# Reading a nanobody interface on GemA, one variant at a time

## The starting design and how it sits

The target is the regulatory protein GemA from Clostridiaceae; the sequence below may be one domain of it. The binder is a nanobody, a single antibody domain that usually reaches its target through three loops, CDR1, CDR2 and CDR3. Every structure and every binding outcome described here is a computer prediction; none has been measured at the bench.

Target sequence: MMKMNKLSSGQIKKIYASAKELQLDNDLLHTFIFNIVGREHISELTSYEANQVIDELEYKKTGVRKQPYRSNMATDDQIYKIHALERELGWSDNPKRLKGFMRKYCKTDNEKWLTFDKASNLIEALKKVIAREERKVAAQN

Starting binder sequence: EVQLVESGGGLVQTGDSLRLSCAASGSTFSSFLAAWFRQAPGKQRELVARVNDDGSANYADFAKVRFTISRDTAKQTVYLQMSSLRPEDTAVYYCAVISRFGGYWGQGTQVTVSS

This is the structural model for those sequences.
């Protein structure tokens, strides 16, 4: 099992407190969480995902987005590079190939949720796949 | 304050279709998420479908093929189109929305599917 930071009891308490302020019962809270992070159960959230839920609940309460720019998220340049490598691998015709690779190594298939570190690791992993394919082609010729 | 009024329920036969409507009222209806839930006698309330404000939708497994959720923001209305109805779809169907002011539930509409 890949090492993942689970949500803390403090994050759980904050989620429920914010839900109470917004008059969200458990059914509506679960629907809200799914819309943001794609998970059905609070117990399945990583610490990062729990913070996303907390930030979104706070936004809905105040109308003000506290952190429109998250410094630990993948940059636009990283996202661009990921897709450039996707094209170089010939994966552009089937977007499920990149999504499958992301699920396996990053535990998400949505680039919106990539952190800077995960995106950096994904870029290096894609480069290694390209290098391996180039060696295979060279060896066969 | 947001008030939700469901309509379109009733008694139908197996294989029939029904369209449920949920009209929201208030001076400004600004929901970012709408959903249908159902509760059969003696069972827990369960999600049927949800739709966000960009129109993307998600369905419970039993509803994926036979039901369609949609919304008309100009009319402040949420719909559930149900087709190929079965007796196990018999339940009270509830509309719900989430806005910046909180979560809101309708009173429910009965759907009864006879064999």
């Amino acid at each position: 099992m890949m090492k993942m930071n689970k949500l803390s009891s403090g994050q759980i308490k904050k989620i429920y407190a914010s839900a109470k302020e917004l008059q969200l019962d458990n059914d509506l809270l679960h629907t809200f969480i799914f819309n943001i992070v794609g998970r059905e159960h609070i117990s399945e959230l990583t610490s990062y995902e729990a913070n996303q839920v907390i930030d979104e609940l706070e936004y809905k309460k105040t109308g003000v987005r506290k952190q429109p720019y998250r410094s630990n998220m993948a940059t636009d340049d990283q996202i661009y590079k990921i897709h450039a490598l996707e094209r170089e691998l010939g994966w552009s015709d089937n977007p499920k190939r990149l999504k499958g690779f992301m699920r396996k190594y990053c535990k998400t298939d949505n680039e919106k949720w990539l952190t800077f570190d995960k995106a950096s690791n994904l870029i290096e992993a894609l480069k290694k796949v390209i290098a391996r394919e180039e060696r295979k082609v060279a060896a066969q010729n | 304050e947001v008030q939700l009024v469901e309509s379109g329920g009733g008694l139908v036969q197996t294989g029939d279709s029904l369209r449920l409507s949920c009209a929201a009222s208030g001076s400004t209806f600004s929901s970012f998420l709408a959903a249908w839930f159902r509760q059969a006698p003696g069972k827990q309330r369960e999600l049927v479908a949800r739709v966000n404000d960009d129109g993307s939708a998600n369905y419970a497994d039993f509803a994926k093929v036979r039901f369609t959720i949609s919304r008309d923001t100009a009319k402040q209305t949420v719909y559930l189109q149900m087709s190929s109805l079965r007796p196990e779809d018999t339940a009270v169907y509830y509309c719900a929305v989430i806005s910046r002011f909180g979560g809101y539930w309708g009173q429910g509409t009965q759907v009864t599917v006879s064999s």

Residues are numbered sequentially along each chain as shown.

The nanobody sits on a largely helical face of GemA. Its CDR1 places F32 against the target's own F32 and K60, and L33 against T31 and N35. In CDR2, R50 packs against T31 and F34 and forms a salt bridge with E40, while N58 also rests on F34. In CDR3, I98 lies among the target's L24, L28 and F32, and the backbone of G103 hydrogen-bonds to that of L22. The framework contributes too: F37 packs against D27, R45 forms salt bridges with D25 and D27, and W105 packs against D25, D27 and L28, with a hydrogen bond to D25.

This design is the first baseline. Each variant is built on the baseline of the moment and compared with it.

## The outer part of CDR2 and the tip of CDR1

What happens when D54Y and A57T are made together in CDR2?

Neither D54 nor A57 has a steady contact with the target. The variant is expected to be a stronger binder than the starting design, so both replacements are carried forward. Yet Y54 and T57 make no steady contact either. The contacts leave the gain unexplained, and nothing here separates one replacement from the other.

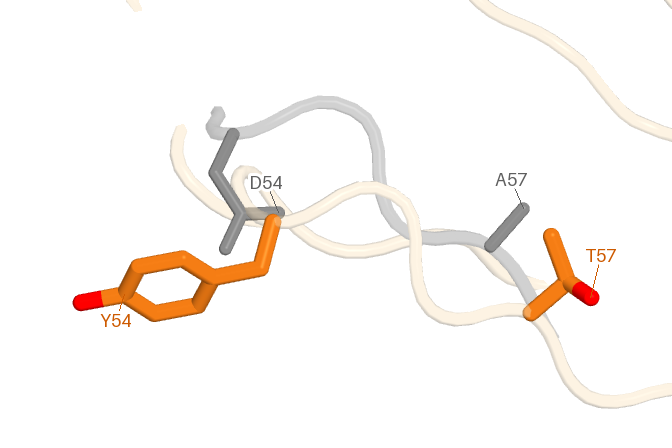
Close-up of D54Y and A57T, with the old side chains in gray and the new ones in orange; no target residue, which would be blue, is close enough to be drawn. Each close-up shows one of several predicted models, with close polar atoms joined by dashes; the discussion ignores those that don't recur across predictions.

Can F32Y in CDR1 and N58T in CDR2 improve on that?

The binder's F32 packs against the target's F32 and K60, and N58 against F34. The pair is predicted to be deleterious, and the baseline stays. Y32 keeps K60 but loses the target's F32, while T58 still rests on F34. One possible reason is that tyrosine's added hydroxyl suits a greasy neighbor less well than plain phenylalanine does, though N58T could share the blame.

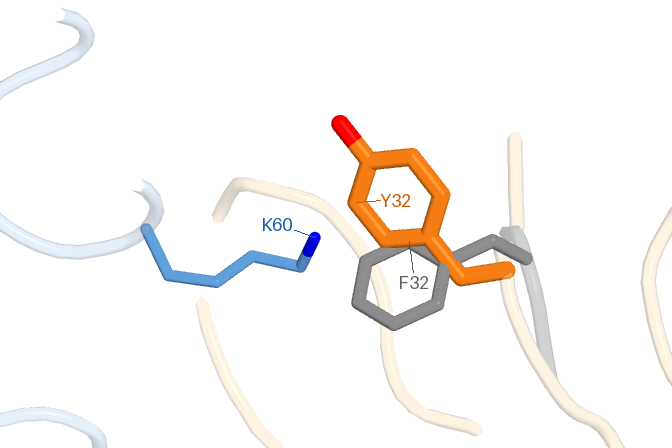
Close-up of F32Y beside the target's K60, with the old binder laid onto the new pose.

## CDR3 beside L22, L24 and L28

How much depends on I98 and G103, if the replacements are I98A and G103P?

I98 packs against the target's L24, L28 and F32; G103 lies close to L22, Q23, L24 and L28 with only light contact. The variant is computed to be highly unfavorable, and the baseline is kept. The model no longer places the binder with any confidence, so new contacts cannot be read. Alanine offers much less nonpolar surface than isoleucine, which may contribute, but the two changes are not separated.

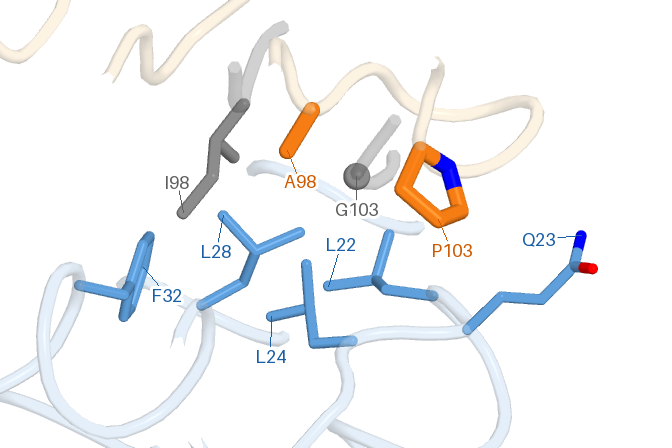
Close-up of I98A and G103P, with the target's L22, Q23, L24, L28 and F32.

## CDR1 around L33, with N58 alongside

Does F29L matter, given that F29 touches nothing, when N58T comes with it?

F29 sits in CDR1 without a steady target contact, and N58 packs against F34. By the predicted score the variant is inferior, and it is set aside. L29 remains out of contact and T58 still packs against F34, so the listed contacts do not explain the loss. N58T has now appeared in two weaker variants, each time with a different companion, which makes it suspect but not convicted.

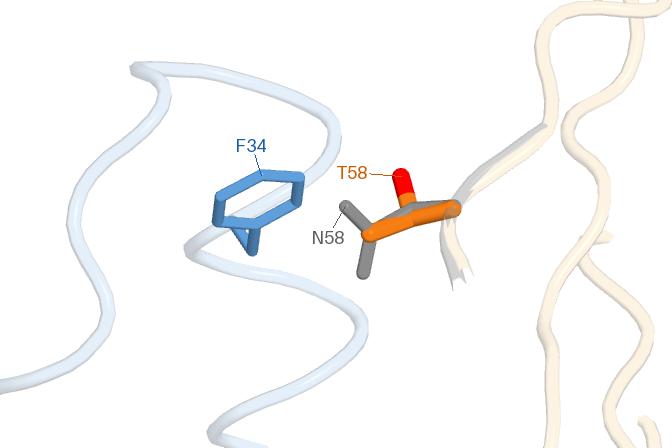
Close-up of N58T beside the target's F34, with the old binder laid onto the new pose.

Would an acidic residue in CDR1 pay off near K60, with L33E and N58S made together?

In the baseline L33 packs against T31, F32 and N35 of the target, and N58 against F34. The result is a predicted loss, so neither replacement is kept. E33 does gain a salt bridge with K60 and a hydrogen bond to N35, and S58 touches W113 as well as F34. Against that, L33's packing on T31 goes, as do the binder F32's contact with K60 and N52's hydrogen bond to N35. The new charge pairing probably does not repay the nonpolar packing and neighboring contacts given up.

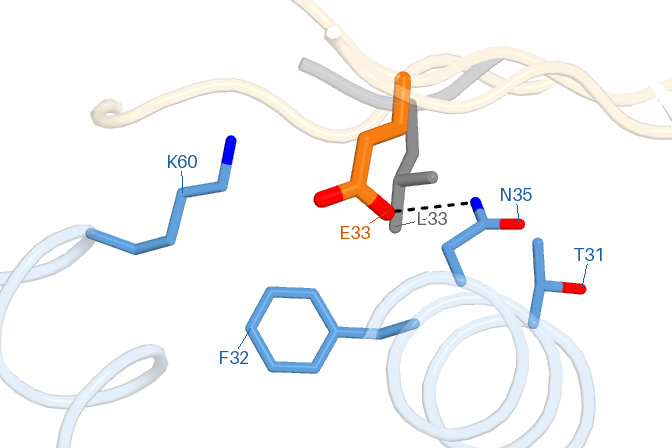
Close-up of L33E with the target's T31, F32, N35 and K60, the old binder laid onto the new pose.

What if CDR1 changes at two contact positions, F32I and L33N, along with G102D in CDR3?

F32 packs against the target's F32 and K60, L33 against T31, F32 and N35, and G102 only grazes L22 and L24. This variant is expected to be a far weaker binder, and the baseline stands. The predicted placement is too uncertain to yield new contacts. Asparagine and aspartate both bring polarity to a partly greasy surface, a plausible cause, but three simultaneous changes cannot be told apart.

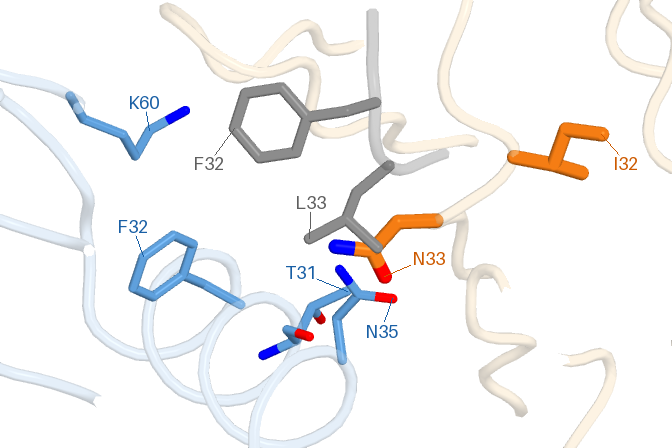
Close-up of F32I and L33N, with the target's T31, F32, N35 and K60.

## CDR3 and its neighbors near K60

What do S99V, R100F and F101Y do as a set of neighbors in CDR3?

Before the change, S99 and F101 have no steady target contact, and R100 makes only a slight one with K60. The set is predicted to be beneficial, and all three replacements join the baseline. F100 now packs against Y59, K60 and G63. Y101 packs against K61 and T62, and its backbone hydrogen-bonds to that of K60. V99 just reaches K60, while the binder's F32 lets go of it. Replacing a positive charge beside lysine with an aromatic ring is a likely help, though the gain belongs to the set.

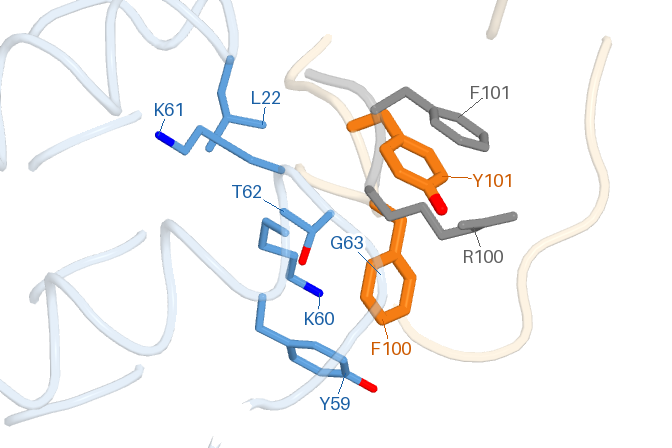
Close-up of R100F and F101Y, with the target's L22, Y59, K60, K61, T62 and G63.

Can S31N in CDR1 and S56F in CDR2 add anything from positions that touch nothing?

Neither serine has a steady contact with the target. The variant is superior by the predicted score, and both replacements are carried forward. N31 comes lightly against K60, whereas F56 still has no steady contact. Elsewhere, R50 gains a hydrogen bond to T31. That extra bond may help, but the contacts do not show which replacement matters.

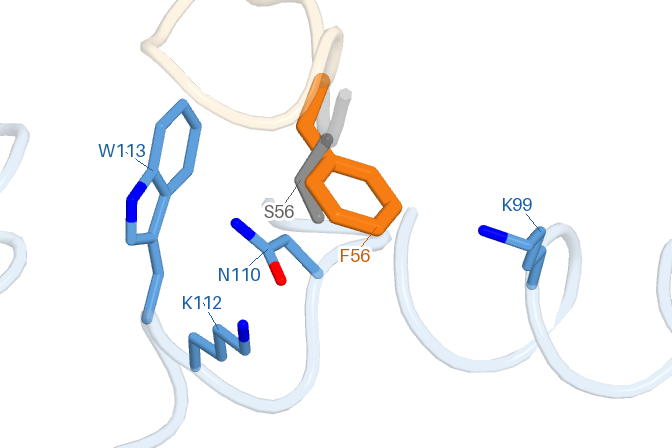
Close-up of S56F, with the target's K99, N110, K112 and W113.

## Where N58, F100 and Y101 meet the target

Is a second positive charge near E40 useful, with N58K made alongside Y101F?

N58 packs against F34. Y101 packs against K61 and T62 and holds K60 through its backbone. Here the computation points to a weaker binder, and the baseline is unchanged. K58 wins a salt bridge with E40 and F101 adds contact with G63, but the pose shifts and R50 loses its links to T31, F34 and E40. The two positive side chains may be competing for the same acidic partner.

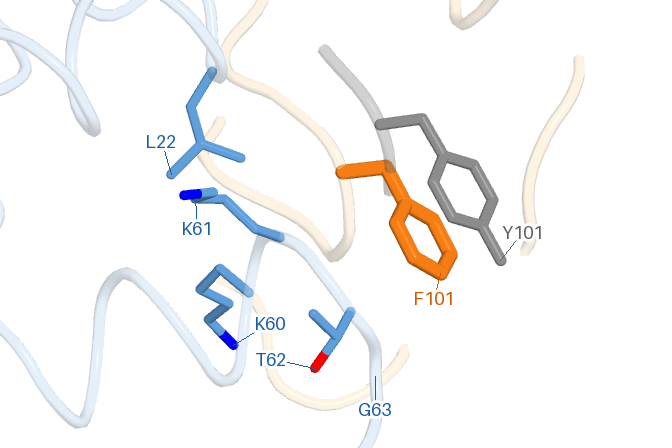
Close-up of Y101F, with the target's L22, K60, K61, T62 and G63.

Does Y101 need its ring, if Y101Q is made together with Y104S?

Y101 has the contacts just described, and Y104 lies lightly against L28. The pair is computed to be unfavorable and goes no further. Q101 keeps the backbone bond to K60 and its side chain bonds to the backbone of K61, but the packing on K61 and T62 is gone. S104 still grazes L28. R50 and F56 pick up contacts with W113, and F56 with K112, while R50 loses T31 and F100 loses Y59. Glutamine's lack of an aromatic ring is one likely cost.

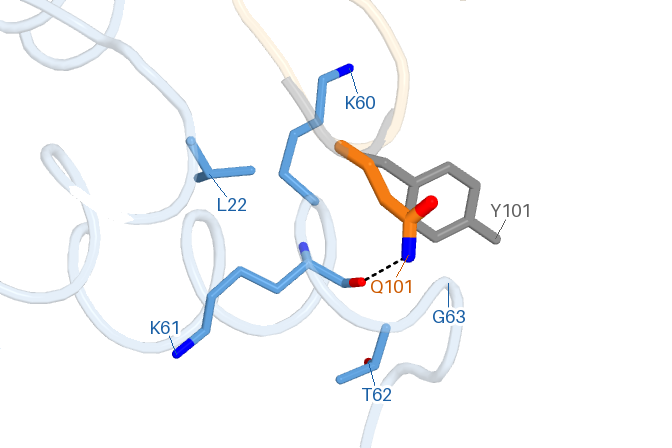
Close-up of Y101Q, with the target's L22, K60, K61, T62 and G63.

Might an acidic residue suit this lysine-rich spot, with Y101D, F56T and N58M together?

Y101 meets K60, K61 and T62, N58 packs against F34, and F56 has no steady contact. A large predicted loss follows, and all three are dropped. D101 leaves the lysines and only brushes L22; M58 stays on F34, and T56 touches nothing steadily. R50 loses T31 and E40, and F100 loses K60. Aspartate is small and has no ring to pack, which may outweigh its opposite charge.

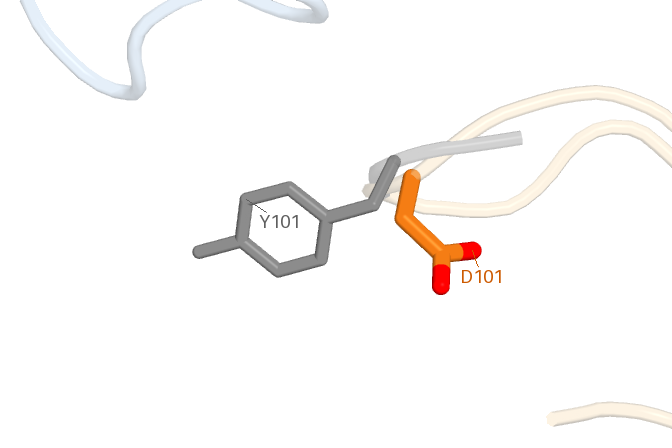
Close-up of Y101D, with the old binder laid onto the new pose and no target residue close enough to be drawn.

Can polar side chains stand in here, with N52Q in CDR2 and F100Q in CDR3?

N52 hydrogen-bonds to N35, and F100 packs against Y59, K60 and G63. The exchange is predicted to be neutral, so the baseline stays as it was. Q52 packs against F34 and N35, and the side chain of Q100 bonds to the backbone of Y59 and K60 while still packing against K60. The pose shifts, D53 gains hydrogen bonds to N35, and R50 loses its bond to T31. New polar contacts appear to offset the lost aromatic ones.

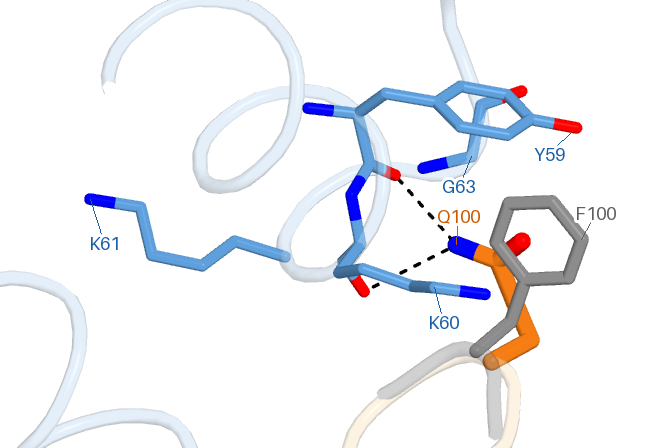
Close-up of F100Q, with the target's Y59, K60, K61 and G63, the old binder laid onto the new pose.

## CDR1, CDR2 and the F100 position

How do N31R, L33N and Y54I behave as a trio?

N31 lies lightly against K60, L33 packs against T31 and N35, and Y54 has no steady contact. The trio is expected to be a weaker binder, and none of it is retained. R31 and I54 find no steady contact; N33 bonds to N35 but no longer packs against T31. D53 gains a salt bridge with K60 and Y101 a bond to the backbone of T62, while R50 loses T31 and N52 loses N35. Trading leucine's nonpolar surface for a polar group is a probable part of the cost.

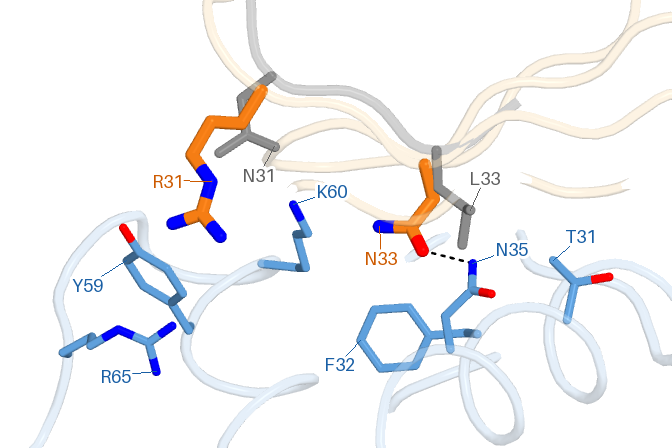
Close-up of N31R and L33N, with the target's T31, F32, N35, Y59, K60 and R65.

What is left if the side chain at F100 is removed, with F100G and Y104N?

F100 packs against Y59, K60 and G63, and Y104 lightly meets L28. By the predicted score this variant is far inferior, leaving the baseline in place. The model gives no dependable placement, so replacement contacts are unknown. Glycine has no side chain to cover that patch, a likely factor, though Y104N is not ruled out.

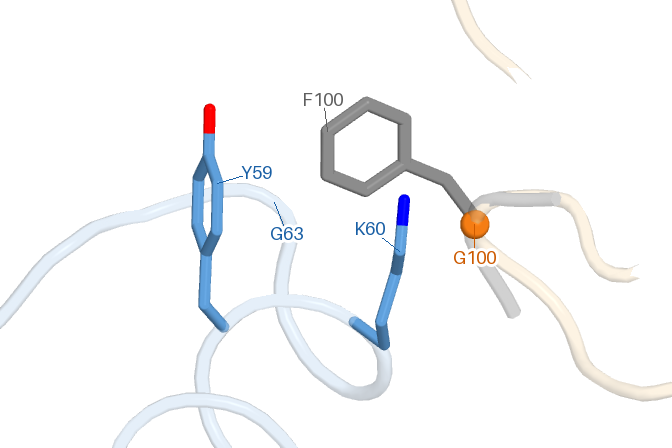
Close-up of F100G laid onto the earlier design's pose, with the target's Y59, K60 and G63.

Could a long, charged side chain replace the ring, with F100K joined by F56S and T57P?

F100 has the same three partners, while F56 and T57 have no steady contact. The combination is predicted to be deleterious, and the baseline holds. K100 keeps only G63, and S56 and P57 remain out of contact. R50 loses its bond to T31 and N52 its bond to N35. Placing a positive charge near K60 is probably unhelpful, since like charges repel.

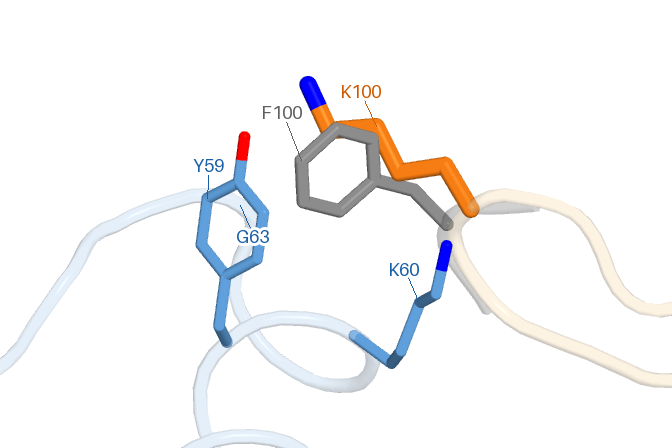
Close-up of F100K, with the target's Y59, K60 and G63.

Is a smaller greasy residue enough, with F100V made alongside L33P and F56Y?

F100 covers Y59, K60 and G63, L33 packs against T31 and N35, and F56 has no steady contact. The model expects a much weaker binder, and the baseline remains. V100 keeps only Y59, P33 only N35, and Y56 comes lightly against F34. N52 loses its bond to N35, and A96 its packing on L28. Valine is smaller than phenylalanine and has no ring, which fits the lost contacts, but L33P may matter just as much.

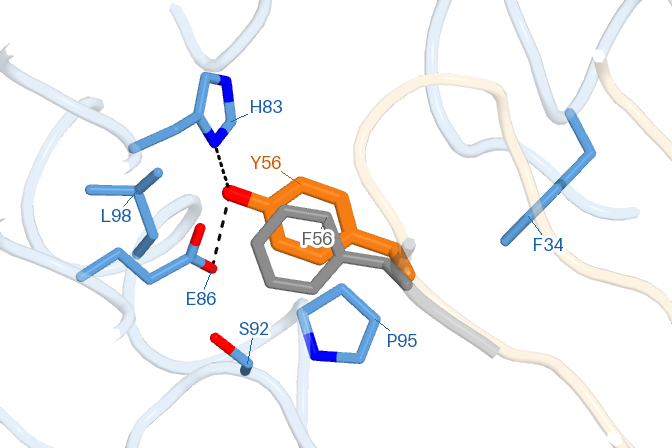
Close-up of F56Y, with the target's F34, H83, E86, S92, P95 and L98, the old binder laid onto the new pose.

## I98 and G103 in CDR3

Would a larger, aromatic residue serve at I98, with I98Y and G103S made together?

I98 packs against L24, L28 and the target's F32, and G103 shares a backbone hydrogen bond with L22. The pair is computed to be strongly unfavorable, and neither replacement is adopted. Again the binder cannot be placed confidently, so the new contacts stay unknown. Tyrosine is bulkier and more polar than isoleucine, which may not suit this greasy site, but G103S could be equally responsible.

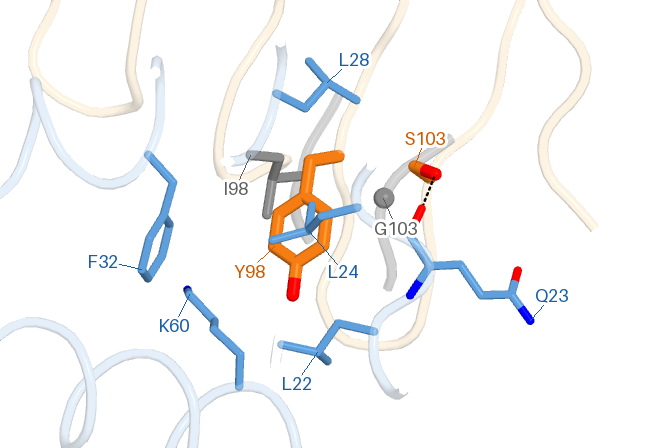
Close-up of I98Y and G103S, with the target's L22, Q23, L24, L28, F32 and K60.

## The best design and what this target wants

The overall best is the baseline that carries S31N, D54Y, S56F, A57T, S99V, R100F and F101Y. It is predicted to be a far stronger binder than the starting design.

Final binder sequence: EVQLVESGGGLVQTGDSLRLSCAASGSTFSNFLAAWFRQAPGKQRELVARVNDYGFTNYADFAKVRFTISRDTAKQTVYLQMSSLRPEDTAVYYCAVIVFYGGYWGQGTQVTVSS

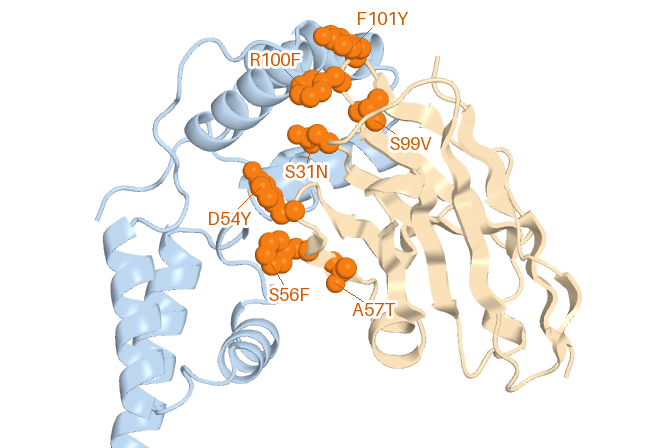
The whole final complex, with the target in pale blue, the binder in pale orange, and the side chains that differ from the start as orange spheres.

The predictions favor a binder that meets this face of GemA with nonpolar and aromatic side chains, backed by a few well-placed charges. At position 33, leucine against T31 and N35 outperforms every variant carrying glutamate, asparagine or proline, even where the polar newcomers find partners. At 98, isoleucine among L24, L28 and F32 is best kept: variants with smaller alanine or larger tyrosine both fare far worse, though G103 changed each time.

Position 100 favors a side chain that covers Y59, K60 and G63 without a positive charge. Phenylalanine does this, and glutamine appears to be a workable substitute; variants with glycine, lysine or valine do worse. At 101, tyrosine is the safest choice beside K60, K61 and T62, since variants with phenylalanine, glutamine or aspartate all lose ground, always with companions.

In CDR2, R50 reaches T31, F34 and E40, so a rival positive charge at 58 looks risky. N58 itself is best left alone for now: threonine, serine, lysine and methionine all keep contact with F34, yet none appears in an improved variant. F37, R45 and W105 engage the acidic stretch at D25 and D27, and keeping them is sensible, although no variant tests them.

Finally, contacts are a guide and not a verdict. Replacements at 31, 54, 56 and 57 accompany predicted gains with little or no direct touch, and a new salt bridge or hydrogen bond does not make up for lost packing in every case.